# Reading a nanobody interface on a bacterial DUF600 protein

The target, a bacterial DUF600 family protein: MTSPKDEIVFQIGNLIGQAANASVEHWDYAGFMFDTASKGGSSYLYTDGIRGSLETGNIRRELRQSFLRLRDLTQIAGDDPWIRCLAMIRFEDRALRMLFEFDDKSRWEIGPTNARDAYRIIVGDAFPEDFQ

The starting binder, a 114-residue nanobody: QVQLVESGGGLVQAGGSLRLSCAASGSISSRFIMGWYRQAPGKQRELVAAITSLGITLYADSVKGRFTLSRDNAKNTVYLQMNSLKPEDTAVYYCNVGFNNEYWGQGTQVTVSS

Predicted starting complex, target first:
Amino acid sequence: MTSPKDEIVFQIGNLIGQAANASVEHWDYAGFMFDTASKGGSSYLYTDGIRGSLETGNIRRELRQSFLRLRDLTQIAGDDPWIRCLAMIRFEDRALRMLFEFDDKSRWEIGPTNARDAYRIIVGDAFPEDFQ
Amino acid sequence: QVQLVESGGGLVQAGGSLRLSCAASGSISSRFIMGWYRQAPGKQRELVAAITSLGITLYADSVKGRFTLSRDNAKNTVYLQMNSLKPEDTAVYYCNVGFNNEYWGQGTQVTVSS
């Protein structure tokens, strides 16, 4: 049998991969950072370290519902649930990585002061082996 | 309309291998999830393996490490390589497009003898 958690992770990867392939012909990394406070988040697409646009409009509702379902399935009784989740796909080997943040509301927050580091912050967290 | 043509089933001794294929014809988006389900007599149909258009895979725990699912998007075809077959793998195997929805093949029998 497959677990419901594994099926939801598979579907998140399916949605992100579809969006990445629809956005550009070639990409190295694609992903989404889901924030529970806003029930939304930020999308990421990288080719040769350069950020492109990941078009998520037509999958946004399903993506949000999938992340919320994953949160329910990963909730451990008596513990606080995660507050941010980073899902990233590496095209080279189709690896899908899920990272969970439980405390730091600013983890993976990208703005004017750190925008030039976004590739290292986002992709470096998901695939640290590619940065050494 | 989409038609699914399955092949590769049969009778094999335990420890042996089989390769199933499923070709989808007609108007099918390459975005659909393709995969294999199986149903043994008296049991519910279960997912064996699924693959996204990108090539991300999901396997049932009972087949991990033994079965490999691959996809040729140009031919709209998926292949299930089944190695180290066990008698409990005996079932009718159904090709599916749409992740337990949309389109189903008619099934191909796999029988693994001890």

The site centers on a target helix that presents Glu7, Phe10, Asn14 and Gln18, with the strand residues Ile89 and Arg94 alongside. The nanobody meets it mostly through CDR2, helped by CDR1, CDR3 and the framework. Residues are numbered sequentially along each chain, without an antibody numbering scheme.

All structures and binding changes here come from a computational model judging predicted interfaces, and none is measured. Each step is compared with the parent sequence, the best design up to that point.

## CDR2 and its CDR1 neighbor

Could Ile51→Phe, at a CDR2 residue that only grazes the target's Phe10, make this a weaker binder? Yes, a much weaker one by prediction, with no reliable bound structure. So slight a contact cannot explain this. Position 51 usually points into a nanobody's own core, where a ring may not fit.

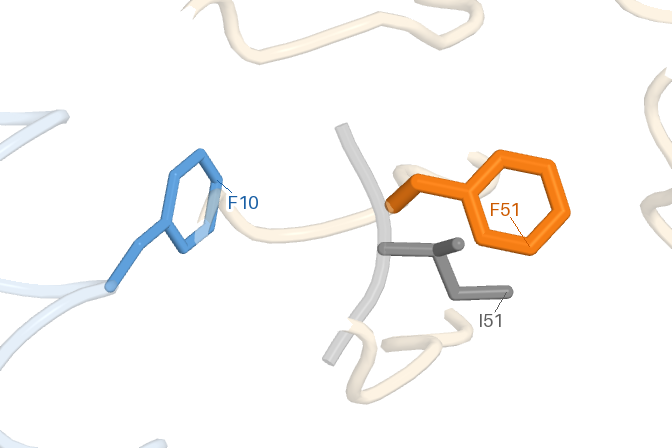
Ile51→Phe beside Phe10, with the old side chain in gray, the new one in orange and the target in blue. These views use one predicted model apiece and draw its polar contacts as dashes; the text counts only contacts that most of the models share.

Which way does affinity move with Leu54→Ala + Leu58→Gln? The binder's Leu54 rests on the target's Trp27, Ile89, Phe91 and Arg94, while Leu58 covers Thr2, Asp6, Glu7 and Phe10. Predicted affinity moves sharply downward, and the model finds no convincing pose. Both changes remove hydrophobic surface, and either could be responsible.

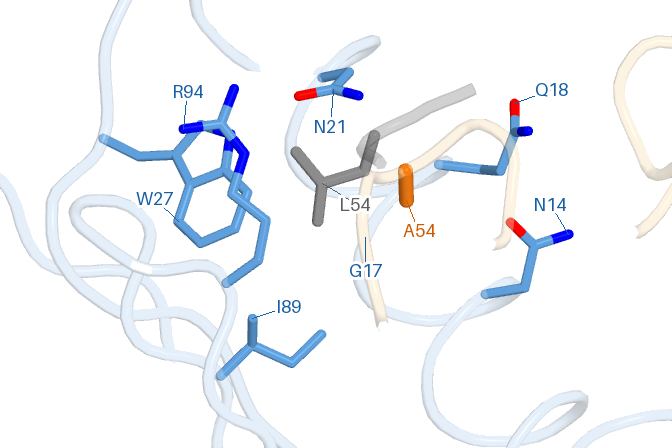
Leu54→Ala among target residues including Trp27, Ile89 and Arg94.

What does Arg31→Phe + Thr52→Ser do to binding? In CDR1, Arg31 lies against the target's Gln18 and shares a backbone hydrogen bond with it; in CDR2, Thr52 touches the target's Phe10 and Asn14. The pair severely impairs modelled binding and leaves the pose uncertain. Losing threonine's methyl group may loosen the fit, but the new ring could also be at fault.

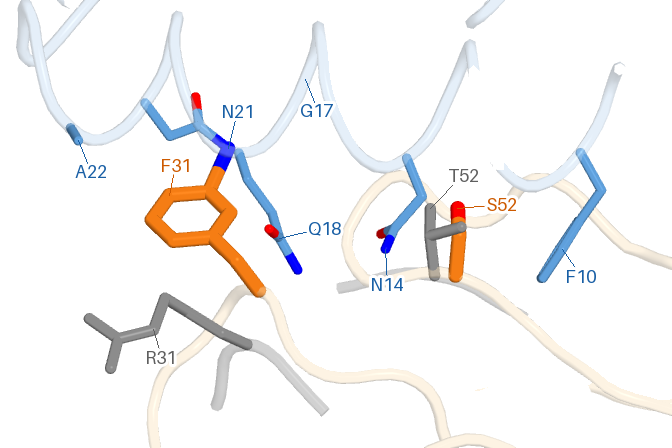
Arg31→Phe + Thr52→Ser, with the target's Phe10, Asn14 and Gln18.

What follows from Arg31→Lys + Leu54→Asn, which alters the binder's contacts with the target's Gln18 and the patch around Ile89? Binding is predicted to become far weaker, with no dependable pose. Lysine keeps the charge, so a polar amide on a hydrophobic patch is the likelier problem, though the changes are not tested separately.

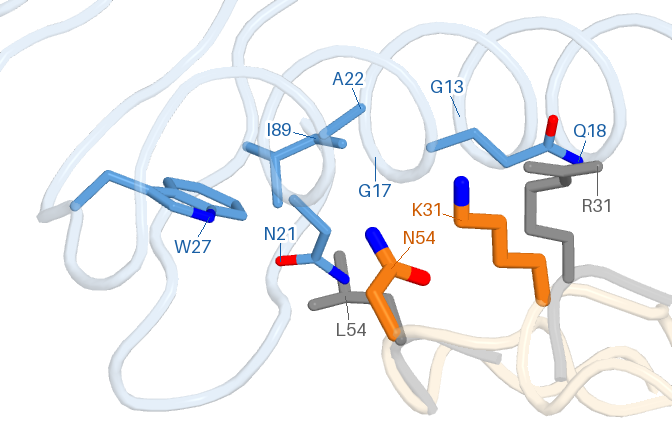
Arg31→Lys + Leu54→Asn laid onto the parent's pose, near the target's Gln18, Trp27 and Ile89.

Is Ile51→Asp, back at the residue skimming the target's Phe10, an improvement or a liability? It is a major predicted liability, and the model cannot place the binder with confidence. Since both a ring and a charge fare badly here, isoleucine probably supports the shape of CDR2 from within.

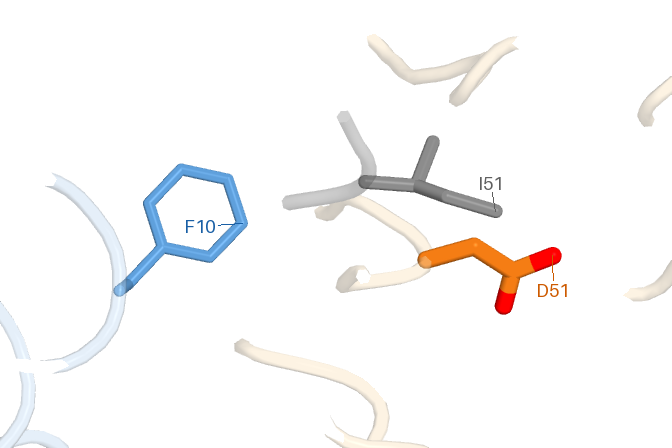
Ile51→Asp next to the target's Phe10.

What is the outcome of Leu54→Phe, replacing the leucine that lies on the target's Trp27, Ile89, Phe91 and Arg94? A predicted improvement, and this becomes the parent sequence. The ring shifts onto the target's Asn14 and Gly17 and keeps the backbone hydrogen bond to Arg94, while the binder's Ile56 loses touch with Gly13. Glycine leaves an open spot on a helix, which a flat ring may cover well.

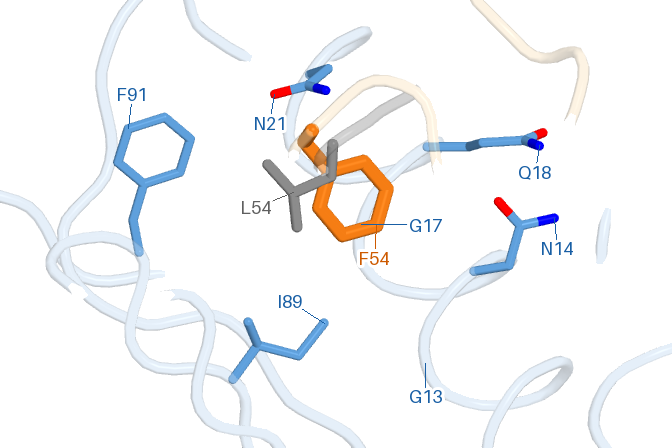
Leu54→Phe with target residues including Asn14, Gly17 and Ile89.

## From the CDR2 turn along its strand

Might Ile56→Phe weaken the binder, given that this isoleucine sits among the target's Phe10, Ile89 and Arg94? Yes, predicted binding is far weaker, and no trustworthy pose emerges. The space between helix and strands may be too tight for a rigid ring.

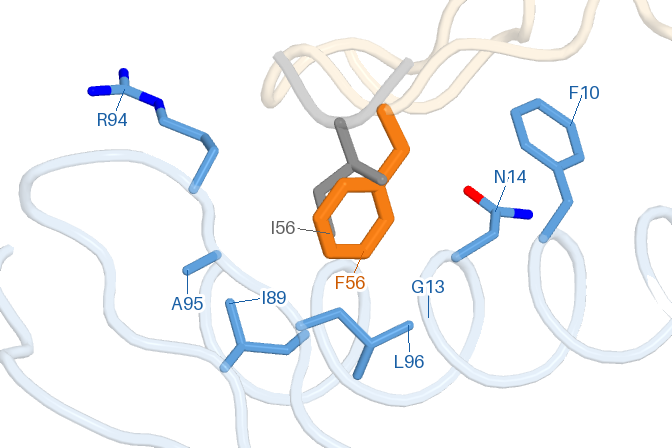
Ile56→Phe amid the target's Phe10, Ile89, Arg94 and Leu96.

Where does affinity go with Phe54→His + Leu58→Met? The binder's Phe54 covers the target's Asn14 and Gly17, and Leu58 spans Thr2, Asp6, Glu7 and Phe10. Computed affinity drops steeply, without a settled pose. Histidine is more polar than phenylalanine and methionine more flexible than leucine, so either might undermine the fit.

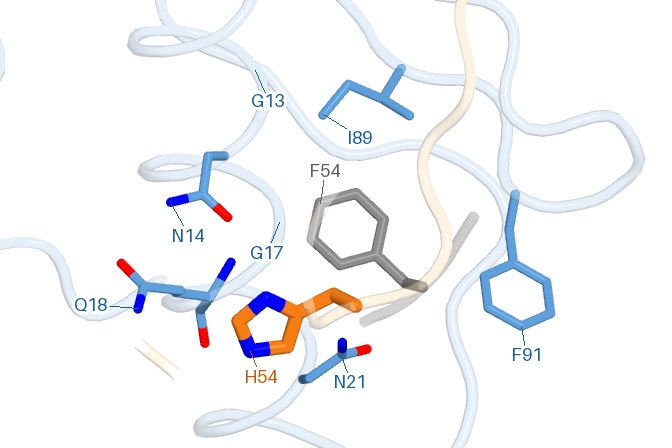
Phe54→His near the target's Asn14, Gly17 and Ile89.

How does Leu58→Tyr alone affect binding, at that same contact with the target's Thr2, Asp6, Glu7 and Phe10? It greatly impairs predicted binding, leaving no credible complex. Tyrosine may be too bulky for the start of the helix. Every replacement tried here, alone or paired, is consistent with a preference for leucine's compact, branched shape.

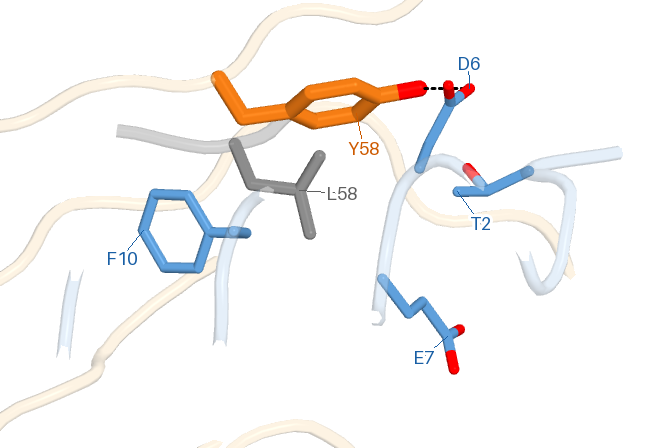
Leu58→Tyr facing the target's Thr2, Asp6, Glu7 and Phe10.

What is the consequence of Gly55→Pro, in the CDR2 turn that just brushes the target's Arg94? Modelled binding becomes much weaker, and the pose is unresolved. Glycine can adopt backbone angles closed to proline, so the change probably distorts the turn that positions the binder's residues 54 and 56.

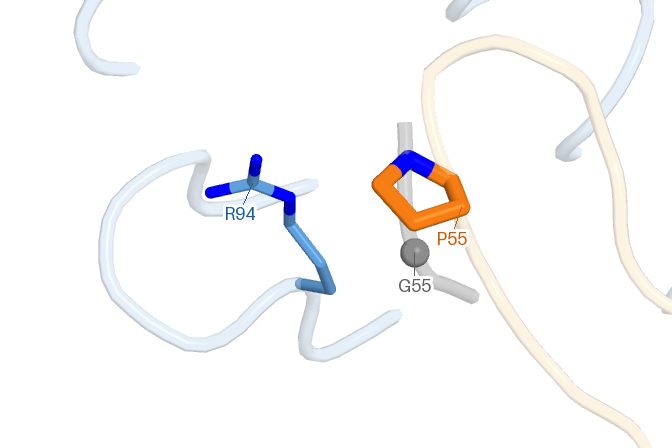
Gly55→Pro beside the target's Arg94.

Does Ile56→Leu help or hurt, where isoleucine meets the target's Phe10, Ile89 and Arg94? It improves predicted binding greatly and joins Phe54 in the parent sequence. Leucine keeps the target's Phe10 and trades Ile89 and Arg94 for Gly13 and Leu96. It is the same size as isoleucine but branches farther from the backbone, which may let it settle between helix and strand without the bulk of a ring.

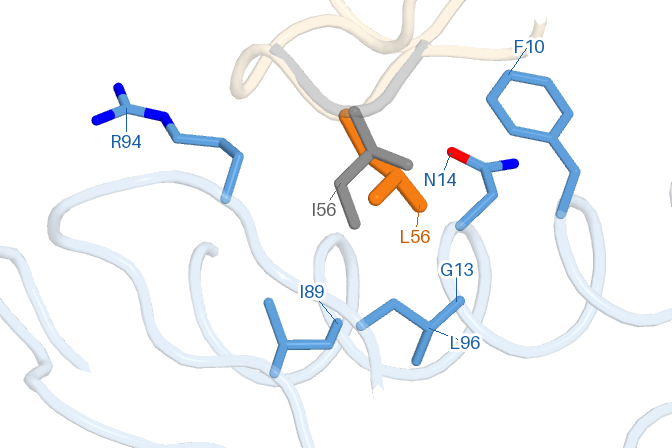
Ile56→Leu with the target's Phe10, Gly13 and Leu96 among its neighbors.

## Along the target's helix

What comes of Ile33→Val, shortening a CDR1 side chain that touches the target's Phe10 and Asn14? There is no meaningful shift in the prediction, so the parent keeps isoleucine. Valine holds on to Phe10 but lets go of Asn14, and the binder's Phe99 loses the target's Gln11. Those contacts seem to matter little.

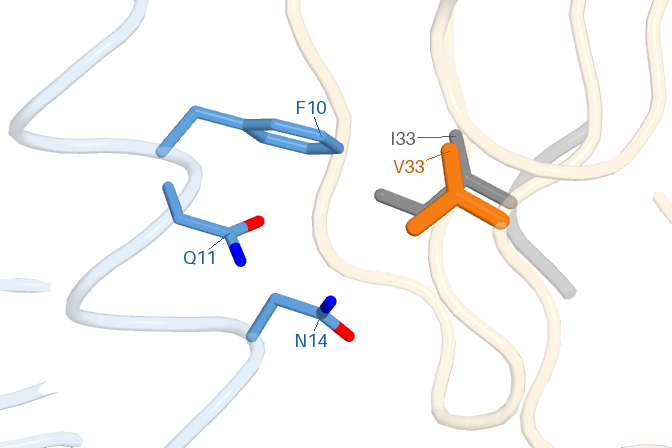
Ile33→Val near the target's Phe10, Gln11 and Asn14.

Would Phe99→Trp + Asn100→Lys make a weaker binder? In the parent's CDR3, Phe99 lies on the target's Glu7, Phe10 and Gln11, while Asn100 makes no lasting contact. The binder is in fact predicted to be stronger, and both changes enter the parent sequence. Trp99 covers the same residues with a broader ring, and Lys100 forms a salt bridge with the target's Glu7. The gain could come from either or both.

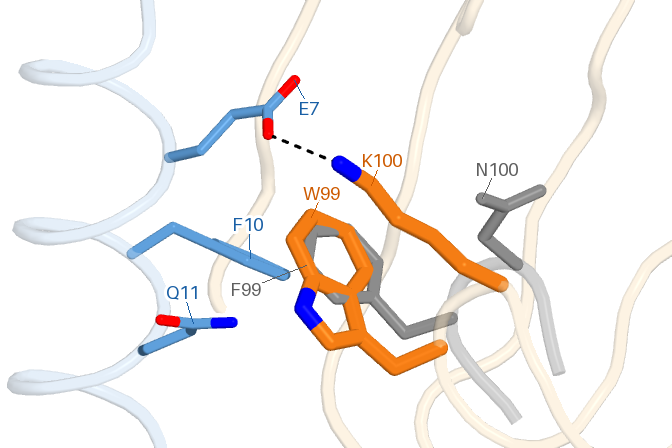
Phe99→Trp + Asn100→Lys against the target's Glu7, Phe10 and Gln11.

In which direction does Thr52→Asn take affinity, when this CDR2 threonine is nestled against the target's Phe10 and Asn14? Far downward, the model predicts. Asparagine hydrogen-bonds to the target's Asn14 but gives up the packing, and the binder's Phe54 slides from Asn14 toward Trp27. The new bond apparently cannot replace a snug fit. Serine, tried earlier in a pair, also lacks threonine's methyl group.

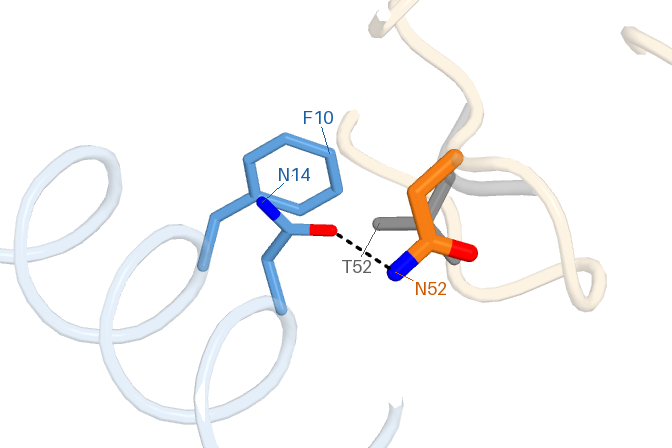
Thr52→Asn with the target's Phe10 and Asn14.

What does Arg31→Glu do, reversing the charge of the CDR1 residue that leans on and hydrogen-bonds to the target's Gln18? It leaves predicted binding about the same, and the parent keeps arginine. Glutamate still touches Gln18, though the backbone hydrogen bond is gone. Neither that bond nor the positive charge looks essential, which hints that the earlier pairs involving position 31 suffered from their other change.

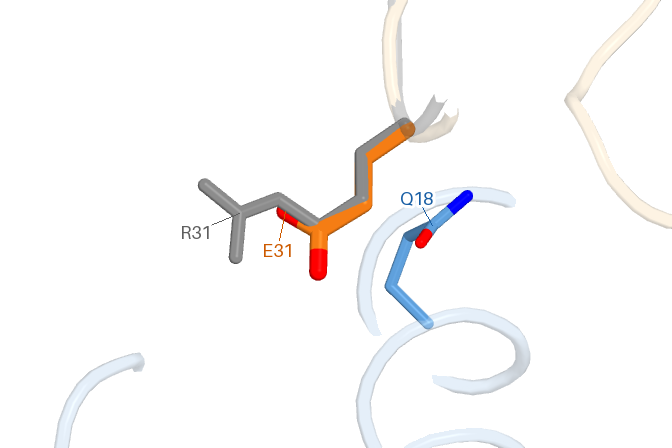
Arg31→Glu beside the target's Gln18.

## What this target wants

The best design overall carries Leu54→Phe + Ile56→Leu + Phe99→Trp + Asn100→Lys. It is predicted to bind far better than the start, with a confidently modelled interface.

Its sequence: QVQLVESGGGLVQAGGSLRLSCAASGSISSRFIMGWYRQAPGKQRELVAAITSFGLTLYADSVKGRFTLSRDNAKNTVYLQMNSLKPEDTAVYYCNVGWKNEYWGQGTQVTVSS

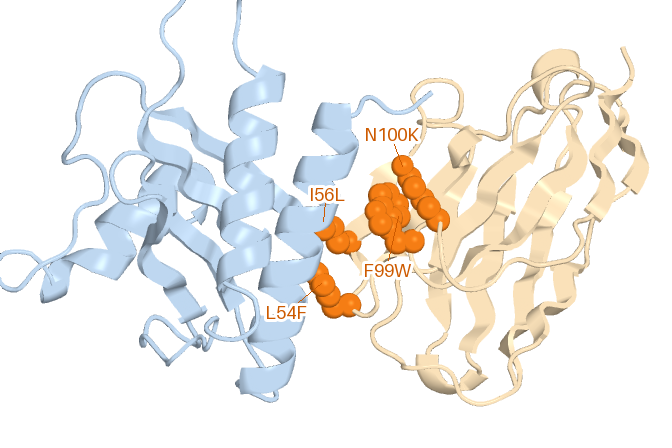
The final complex, with the target in pale blue, the binder in pale orange and the changed side chains as orange spheres.

The predictions favor a close, mostly hydrophobic fit around the target's Phe10, with CDR2 carrying the interface. On the binder, that means a small branched threonine at 52, a nonpolar ring at 54 over the target's Asn14 and Gly17, a leucine at 56 reaching Gly13 and Leu96, and another at 58 against the start of the helix. In CDR3, they favor Trp99 together with a positive Lys100 facing the target's Glu7.

The binder's Ile51 and Gly55 are best left alone, probably because they shape the loop, whereas position 31 tolerates glutamate and 33 tolerates valine. The predictions argue against aromatic rings at 51, 56 and 58, an acid at 51, proline at 55, and trading the packing at 52 for a hydrogen bond. Small or polar residues at 54 also look risky, although they appear only in paired changes.